Interviewer: The target is a NUDIX domain-containing protein.

Target sequence: MYKNYRKGIFCVVYYRKEFLLLHRKLHWKGWEFPKGGIKRGESKEKAALREVKEETGLDVLKLRKFPVKGRFTYDKRTQASRKARGATYVLFSALVEKNKVRLCRKEHDGFRWCSAEEALGLLTWPNQRHCLEIVAKSLGIRK

Starting minibinder: MDPIIEIERNPDGNSLTITVTLYNDDGSVAKTKTQILKGVKDLDEIKSVSSDSDDIDAIEYKLEE

Predicted structure:
Amino acid sequence: MYKNYRKGIFCVVYYRKEFLLLHRKLHWKGWEFPKGGIKRGESKEKAALREVKEETGLDVLKLRKFPVKGRFTYDKRTQASRKARGATYVLFSALVEKNKVRLCRKEHDGFRWCSAEEALGLLTWPNQRHCLEIVAKSLGIRK
Amino acid sequence: MDPIIEIERNPDGNSLTITVTLYNDDGSVAKTKTQILKGVKDLDEIKSVSSDSDDIDAIEYKLEE
């Protein structure tokens, strides 16, 4: 039984008032924003930039680190695969240009640029909906 | 509250701005500090950024080699 948590990041990618959601196909199906683990020797900032580039192909113009942290527990299959009980995260937002999205097809099979309301309706996990609300509020889009 | 850290590519294409903002409990801005990194073109050149969580006197950063 695993008791350790992997350190990771969540990154809400946006352009103007639109948010980029990715449709996940690996291990579960649903909508999420970019996220991933922090590599050995890698800062939280580098992890956020790397994950956005790897998962979307987009270059970040402005990176914002929020004082928002959390953790979640993996399902049993993911715990076995990751050799961890779950992950912690630090929240970022990333302003990008609305260029052509180039997905990492290993994990995701689609993407969608959404308004905040659409994103809140599509995001699978409550912690990601909460994180999106925080970012949208910081951008003056929601109260 | 913990500070918010921002890293932004400046329009000149040859500098970045790091901004650290500390907020009061009521959401108003308590303090802000800004550091311009001249000659740094891309966010990927930043290795790490940190500041004190309670009082932001200085911005600490490391660049990639």

Designer: Every structure and binding outcome here is a computational prediction, not a measurement.

Interviewer: The first round makes Ile7Val and Arg9Tyr in the binder, where the backbones hydrogen-bond to target Leu63 and Leu61, respectively. Does affinity fall?

Designer: Yes, predicted affinity decreases, so the starting design remains the current lead. No reliable pose emerges, leaving the cause unclear.

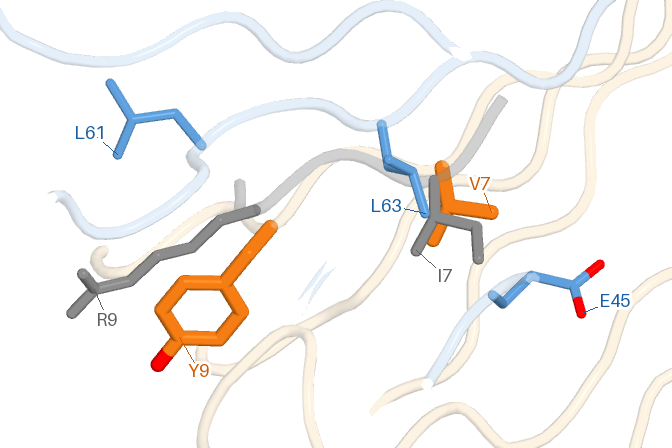
Ile7Val and Arg9Tyr near target Glu45, Leu61 and Leu63, with old side chains gray, new ones orange and target residues blue. Here and below, any dashes link polar atoms that lie close in one sampled model; a bond that most other predictions lack is treated as absent in the text.

Interviewer: Next come Ile5Pro and Arg9Leu. Ile5 packs against target Lys65 and bonds to its backbone; Arg9 bonds to target Leu61. How does binding shift?

Designer: Sharply downward in the prediction, with no dependable pose. Proline lacks a backbone NH and may disrupt strand pairing, though Arg9Leu could contribute.

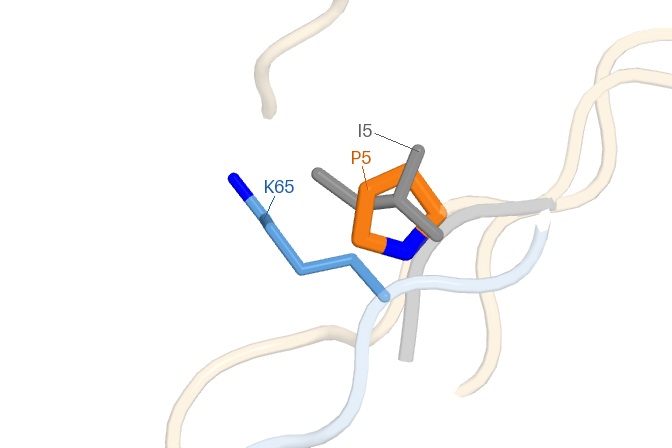
Ile5Pro beside target Lys65.

Interviewer: Glu6 forms salt bridges with target Lys62 and Arg64; Thr32 has no steady contact. What do Glu6Asp and Thr32Gln do?

Designer: They enhance the modelled interaction, giving a new lead. Asp6 touches both residues but bridges only to Arg64, and Gln32 makes no lasting contact. That doesn't explain the gain.

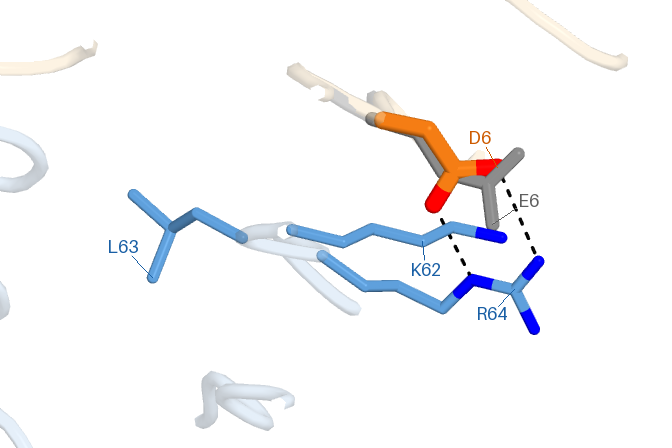
Glu6Asp with target Lys62, Leu63 and Arg64.

Interviewer: Are Ile4Val and Arg9Lys favourable? Ile4 rests on target Arg64 and Pro67, while Arg9 touches and bonds to target Leu61.

Designer: Yes, by prediction, and both carry forward. The contacts are unchanged, so the reason is uncertain; smaller side chains of similar chemistry may fit more easily.

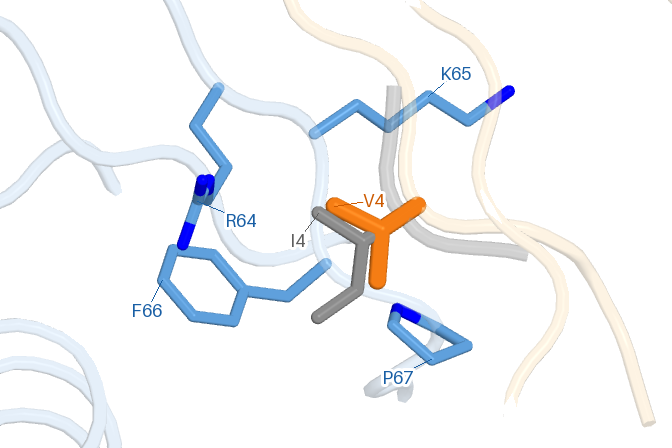
Ile4Val with target Arg64, Lys65 and Pro67.

Interviewer: Leu43 lies against target Leu49, Val60 and Lys62, and Asp44's backbone bonds to target Lys46. What is expected of Leu43Val with Asp44Ser?

Designer: Likely improved binding, so this becomes the current lead. Val43 trades Lys62 for Leu61, while Ser44 only grazes Lys46 and Leu49. Valine may suit this hydrophobic patch, but neither edit is isolated.

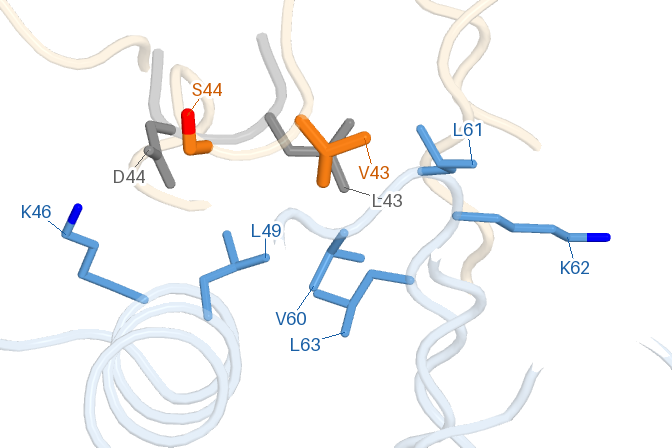
Leu43Val and Asp44Ser near target Lys46, Leu49, Val60 and Leu61.

Interviewer: Glu8 touches target Lys62; Asn14 has no stable contact. Do Glu8Ile and Asn14Lys tighten the hold?

Designer: No, the predicted grip loosens, and both are dropped. Ile8 still touches Lys62, Lys14 stays clear, and binder Ile7 gains packing against target Leu63. Losing an acid beside a lysine might cost something.

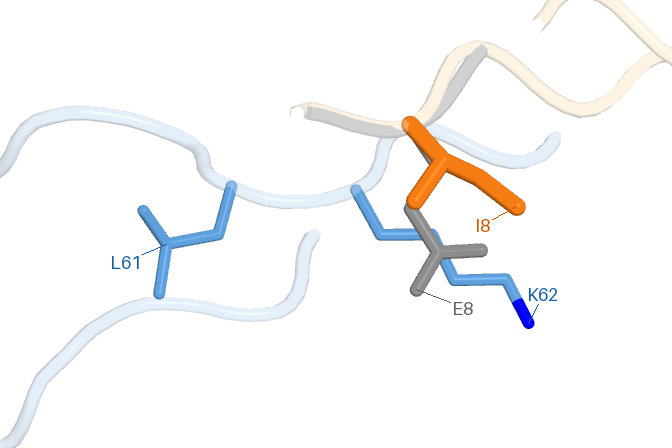
Glu8Ile beside target Leu61 and Lys62.

Interviewer: Do Val4Tyr and Glu8Leu reduce affinity? Val4 meets target Arg64 and Pro67, and Glu8 meets target Lys62.

Designer: Yes, computed affinity drops steeply, without a trustworthy pose. Tyrosine may be too bulky there, but Glu8Leu could share responsibility.

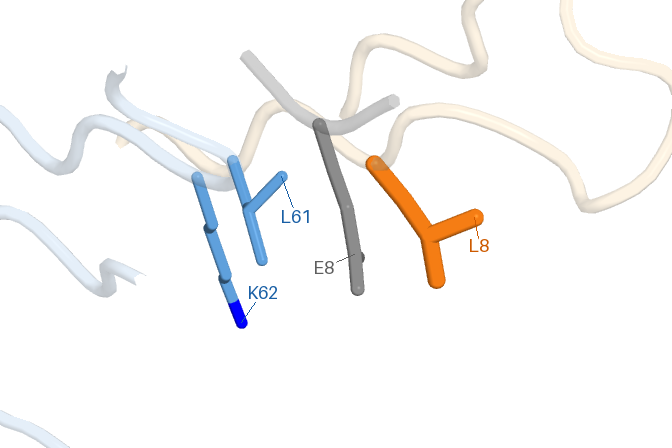
Glu8Leu, laid onto the earlier design's pose, near target Leu61 and Lys62.

Interviewer: How does binding shift when Glu8Ile, at the target Lys62 contact, joins Glu60Lys, at a position without steady contact?

Designer: It holds about level in the prediction, and the current lead stays. Ile8 keeps Lys62, binder Ile7 again reaches target Leu63, and Lys60 makes no lasting contact. The acid at position 8 therefore seems dispensable in this pairing.

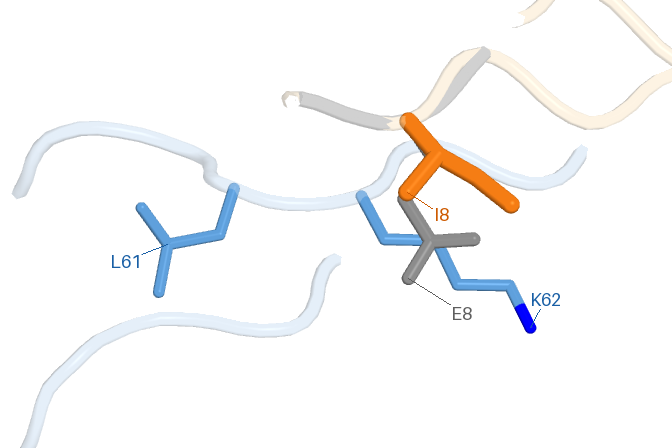
Glu8Ile next to target Leu61 and Lys62.

Interviewer: And Glu8Ile with Asp42Ser? Glu8 touches target Lys62, while Asp42 has no regular partner.

Designer: The modelled interaction is diminished, so neither is kept. Ile8 and Ile7 behave as before and Ser42 stays clear, but binder Asp6 loses its packing against Lys62. Isoleucine's outcome seems to depend on the accompanying edit.

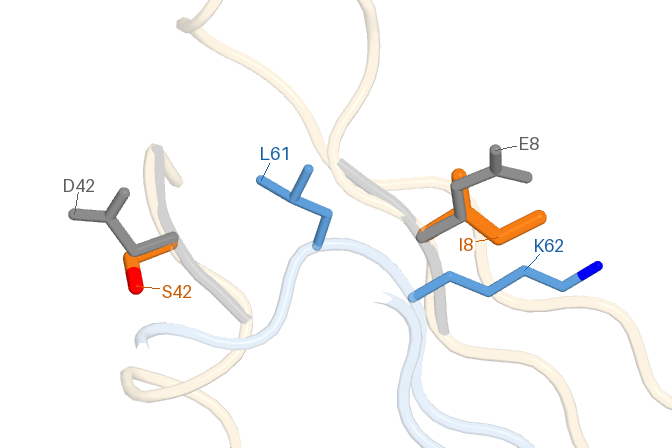
Glu8Ile and Asp42Ser, with target Leu61 and Lys62.

Interviewer: Neither Leu22 nor Asp55 steadily touches the target. Are Leu22Lys and Asp55Asn favourable?

Designer: They are predicted to be neutral, and the current lead stands. Both stay off the interface, though binder Ser44 gains a backbone hydrogen bond to target Lys46.

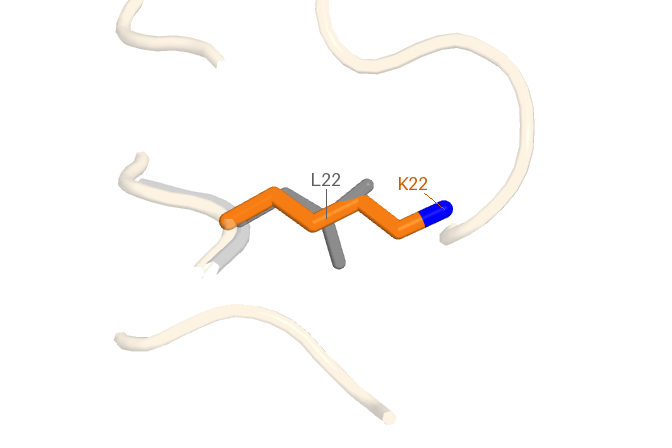
Leu22Lys, with no target residue close enough to draw.

Interviewer: Val43 sits on target Leu49, Val60 and Leu61; Val49 brushes target Glu45. What is expected of Val43Phe with Val49Trp?

Designer: Likely impaired binding, so they are discarded. Phe43 keeps the patch, Trp49 covers target Ser43, Glu45, Lys46 and Leu49, and binder Asp52 bridges to target Lys44. But binder Lys47 loses its bond to Ser43, and binder Glu64 its salt bridge to Lys46. The added bulk may displace these polar contacts.

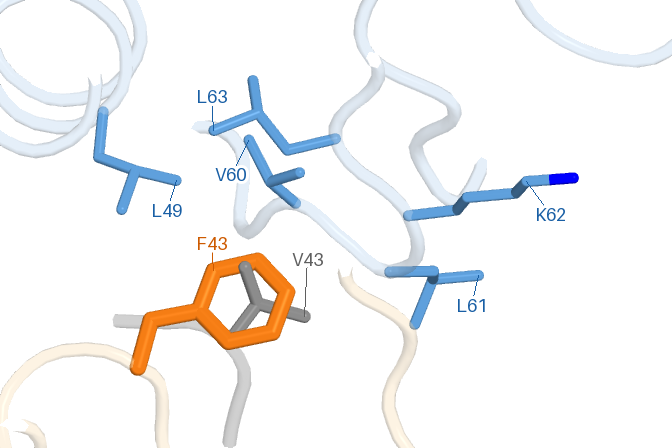
Val43Phe against target Leu49, Val60 and Leu61.

Interviewer: Met1 grazes target Pro67, and Ile5 pairs with target Lys65. Do Met1Leu and Ile5Trp hold on more tightly?

Designer: No, the computed grip loosens greatly. Leu1 loses contact, while Trp5 keeps Lys65 and adds target Glu45, Leu63 and Phe92. New polar bonds appear elsewhere too, so contacts alone don't explain the decline.

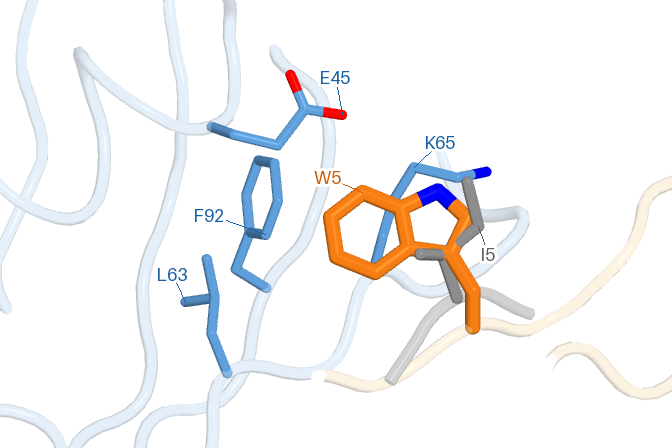
Ile5Trp among target Glu45, Leu63, Lys65 and Phe92.

Interviewer: Do Ile5Leu and Val43Ala reduce affinity? Ile5 meets target Lys65, and Val43 the three-residue hydrophobic patch.

Designer: Yes, predicted affinity falls sharply. Leu5 keeps Lys65 and adds target Glu45, Ala43 reaches only target Leu49, and binder Asp2 leaves target Pro67. Alanine is probably too small to cover the patch.

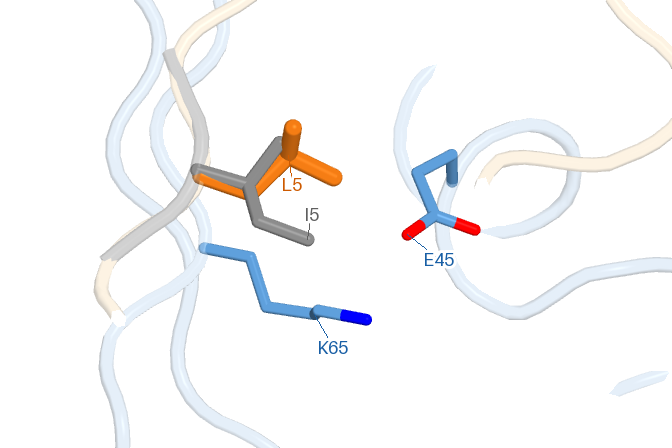
Ile5Leu between target Glu45 and Lys65.

Interviewer: How does binding shift with Ile5Leu and Val49Glu, whose old residues touch target Lys65 and, faintly, Glu45?

Designer: Far downward in the model. Leu5 again touches both, while Glu49 has no steady contact, perhaps repelled by Glu45. Despite new contacts nearby, binder Val43, Lys47 and Glu64 lose contacts with target Val60, Ser43 and Lys46, respectively. Isoleucine's beta-branching, which favours strands, may matter at position 5.

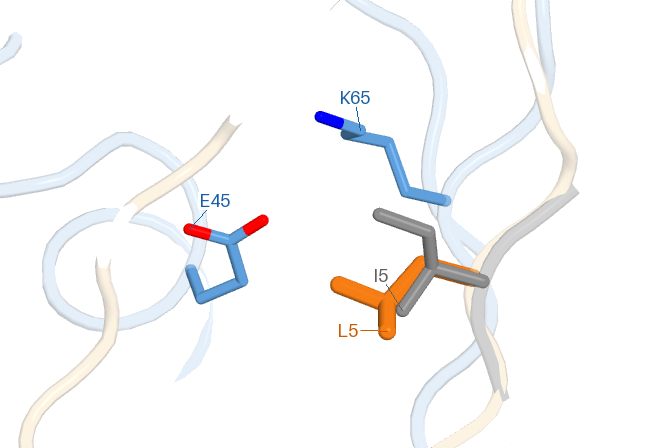
Ile5Leu with target Glu45 and Lys65.

Interviewer: What about Asp6Glu, Val43Pro and Ile46Arg? Asp6 bridges to target Arg64, Val43 covers the patch, and Ile46 skims target Lys46 and Leu49.

Designer: The predicted interaction is greatly diminished, with no credible pose. The starting design tolerates Glu6, so I suspect proline reshaping the loop or arginine repelling Lys46.

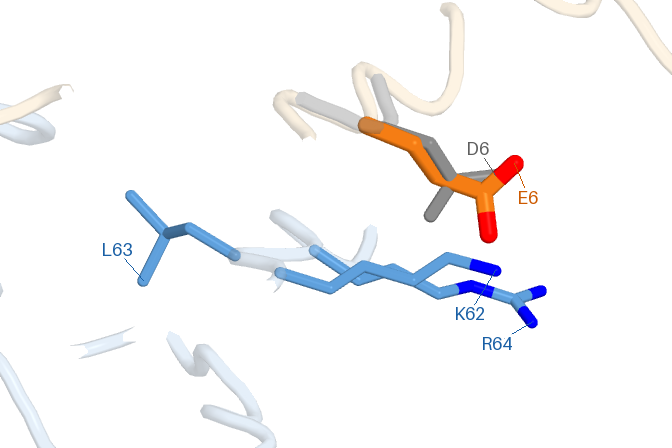
Asp6Glu near target Lys62, Leu63 and Arg64.

Interviewer: Are Asp6Met and Ile7His favourable? Asp6 touches target Lys62 and bridges to Arg64; Ile7 bonds to target Leu63's backbone.

Designer: No, they are computed to be very unfavourable, and the pose is uncertain. Methionine cannot form the salt bridge, and polar histidine may suit Leu63's surroundings poorly.

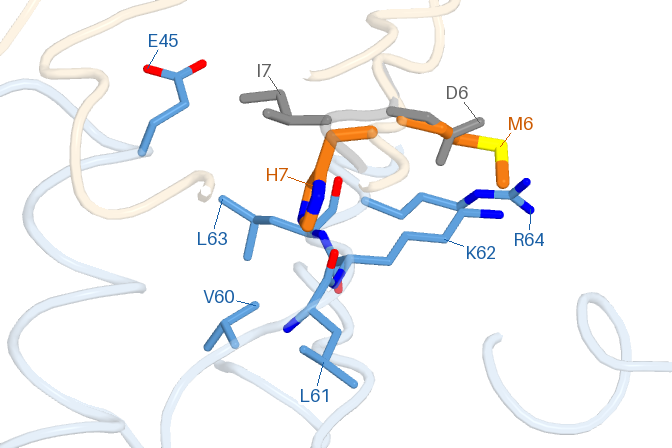
Asp6Met and Ile7His, laid onto the earlier design's pose, near target Lys62, Leu63 and Arg64.

Interviewer: What is expected of Leu22Lys, Lys47Tyr and Ser51Val? Only Lys47 has a steady contact, a backbone hydrogen bond to target Ser43.

Designer: Likely improved binding, and all three enter the current lead. Tyr47 keeps that bond, adds one to target Gly41's backbone and packs against Ser43 and Lys46, although binder Asp2 loses target Pro67 and Lys69. Lys22 and Val51 stay clear, making tyrosine's ring and hydroxyl the plausible, though unisolated, cause.

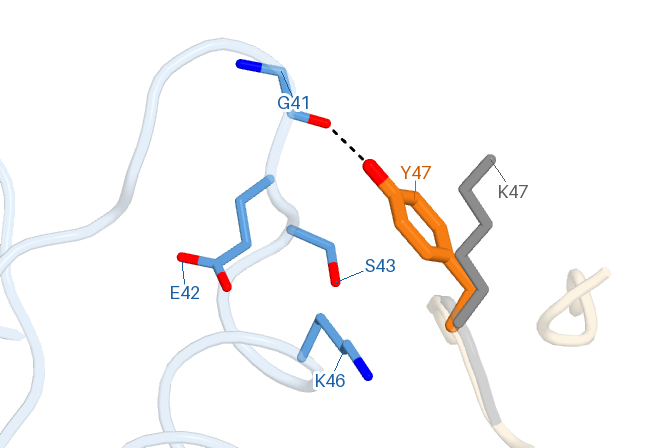
Lys47Tyr with target Gly41, Glu42, Ser43 and Lys46.

Interviewer: Ile46 skims target Leu49, Tyr47 engages target Gly41, Ser43 and Lys46, and Glu64 bridges to Lys46. Do Ile46Thr, Tyr47Glu and Glu64Leu tighten the hold?

Designer: No, the predicted grip loosens greatly. Thr46 still skims Leu49, Glu47 retains only the Ser43 bond, and Leu64 touches Lys46 without a salt bridge. Losing both ring and bridge probably weakens this side of the interface.

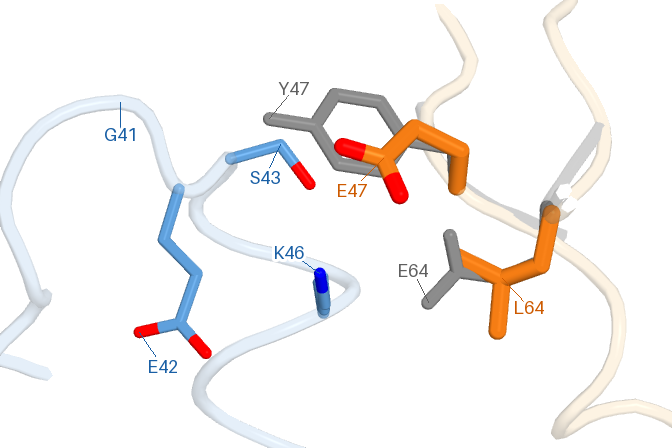
Tyr47Glu and Glu64Leu near target Gly41, Ser43 and Lys46.

Interviewer: Which design comes out best?

Designer: The current lead, with a confidently modelled interface and far better predicted binding than the start. It carries Ile4Val, Glu6Asp, Arg9Lys, Leu22Lys, Thr32Gln, Leu43Val, Asp44Ser, Lys47Tyr and Ser51Val.

Final sequence: MDPVIDIEKNPDGNSLTITVTKYNDDGSVAKQKTQILKGVKDVSEIYSVSVDSDDIDAIEYKLEE

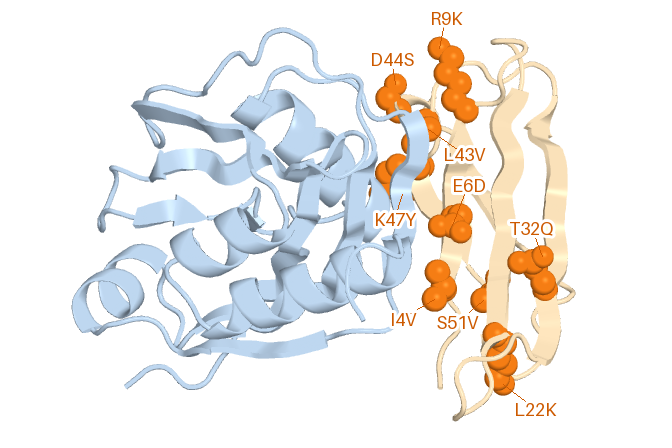
The final complex, with the target pale blue, the binder pale orange and side chains that differ from the start as orange spheres.

Interviewer: What does this target want from a binder?

Designer: The predictions favour a strand whose Ile5, Ile7 and Lys9 pair with the backbones of target Lys65, Leu63 and Leu61. Along it, they favour compact Val4 against target Arg64 and Pro67, and acidic Asp6 and Glu8 facing target Arg64 and Lys62. Binder position 43 suits a modest hydrophobic side chain on target Leu49, Val60 and Leu61. Tyrosine at binder position 47 and an acid at 64 engage the target from Gly41 to Lys46.

Since edits always come in groups, individual preferences are inferences. The predictions argue against replacing Ile5, proline or alanine at 43, large aromatics at 4, 43 or 49, and giving up the salt bridges at 6 and 64. Extra contacts alone do not ensure better predicted binding.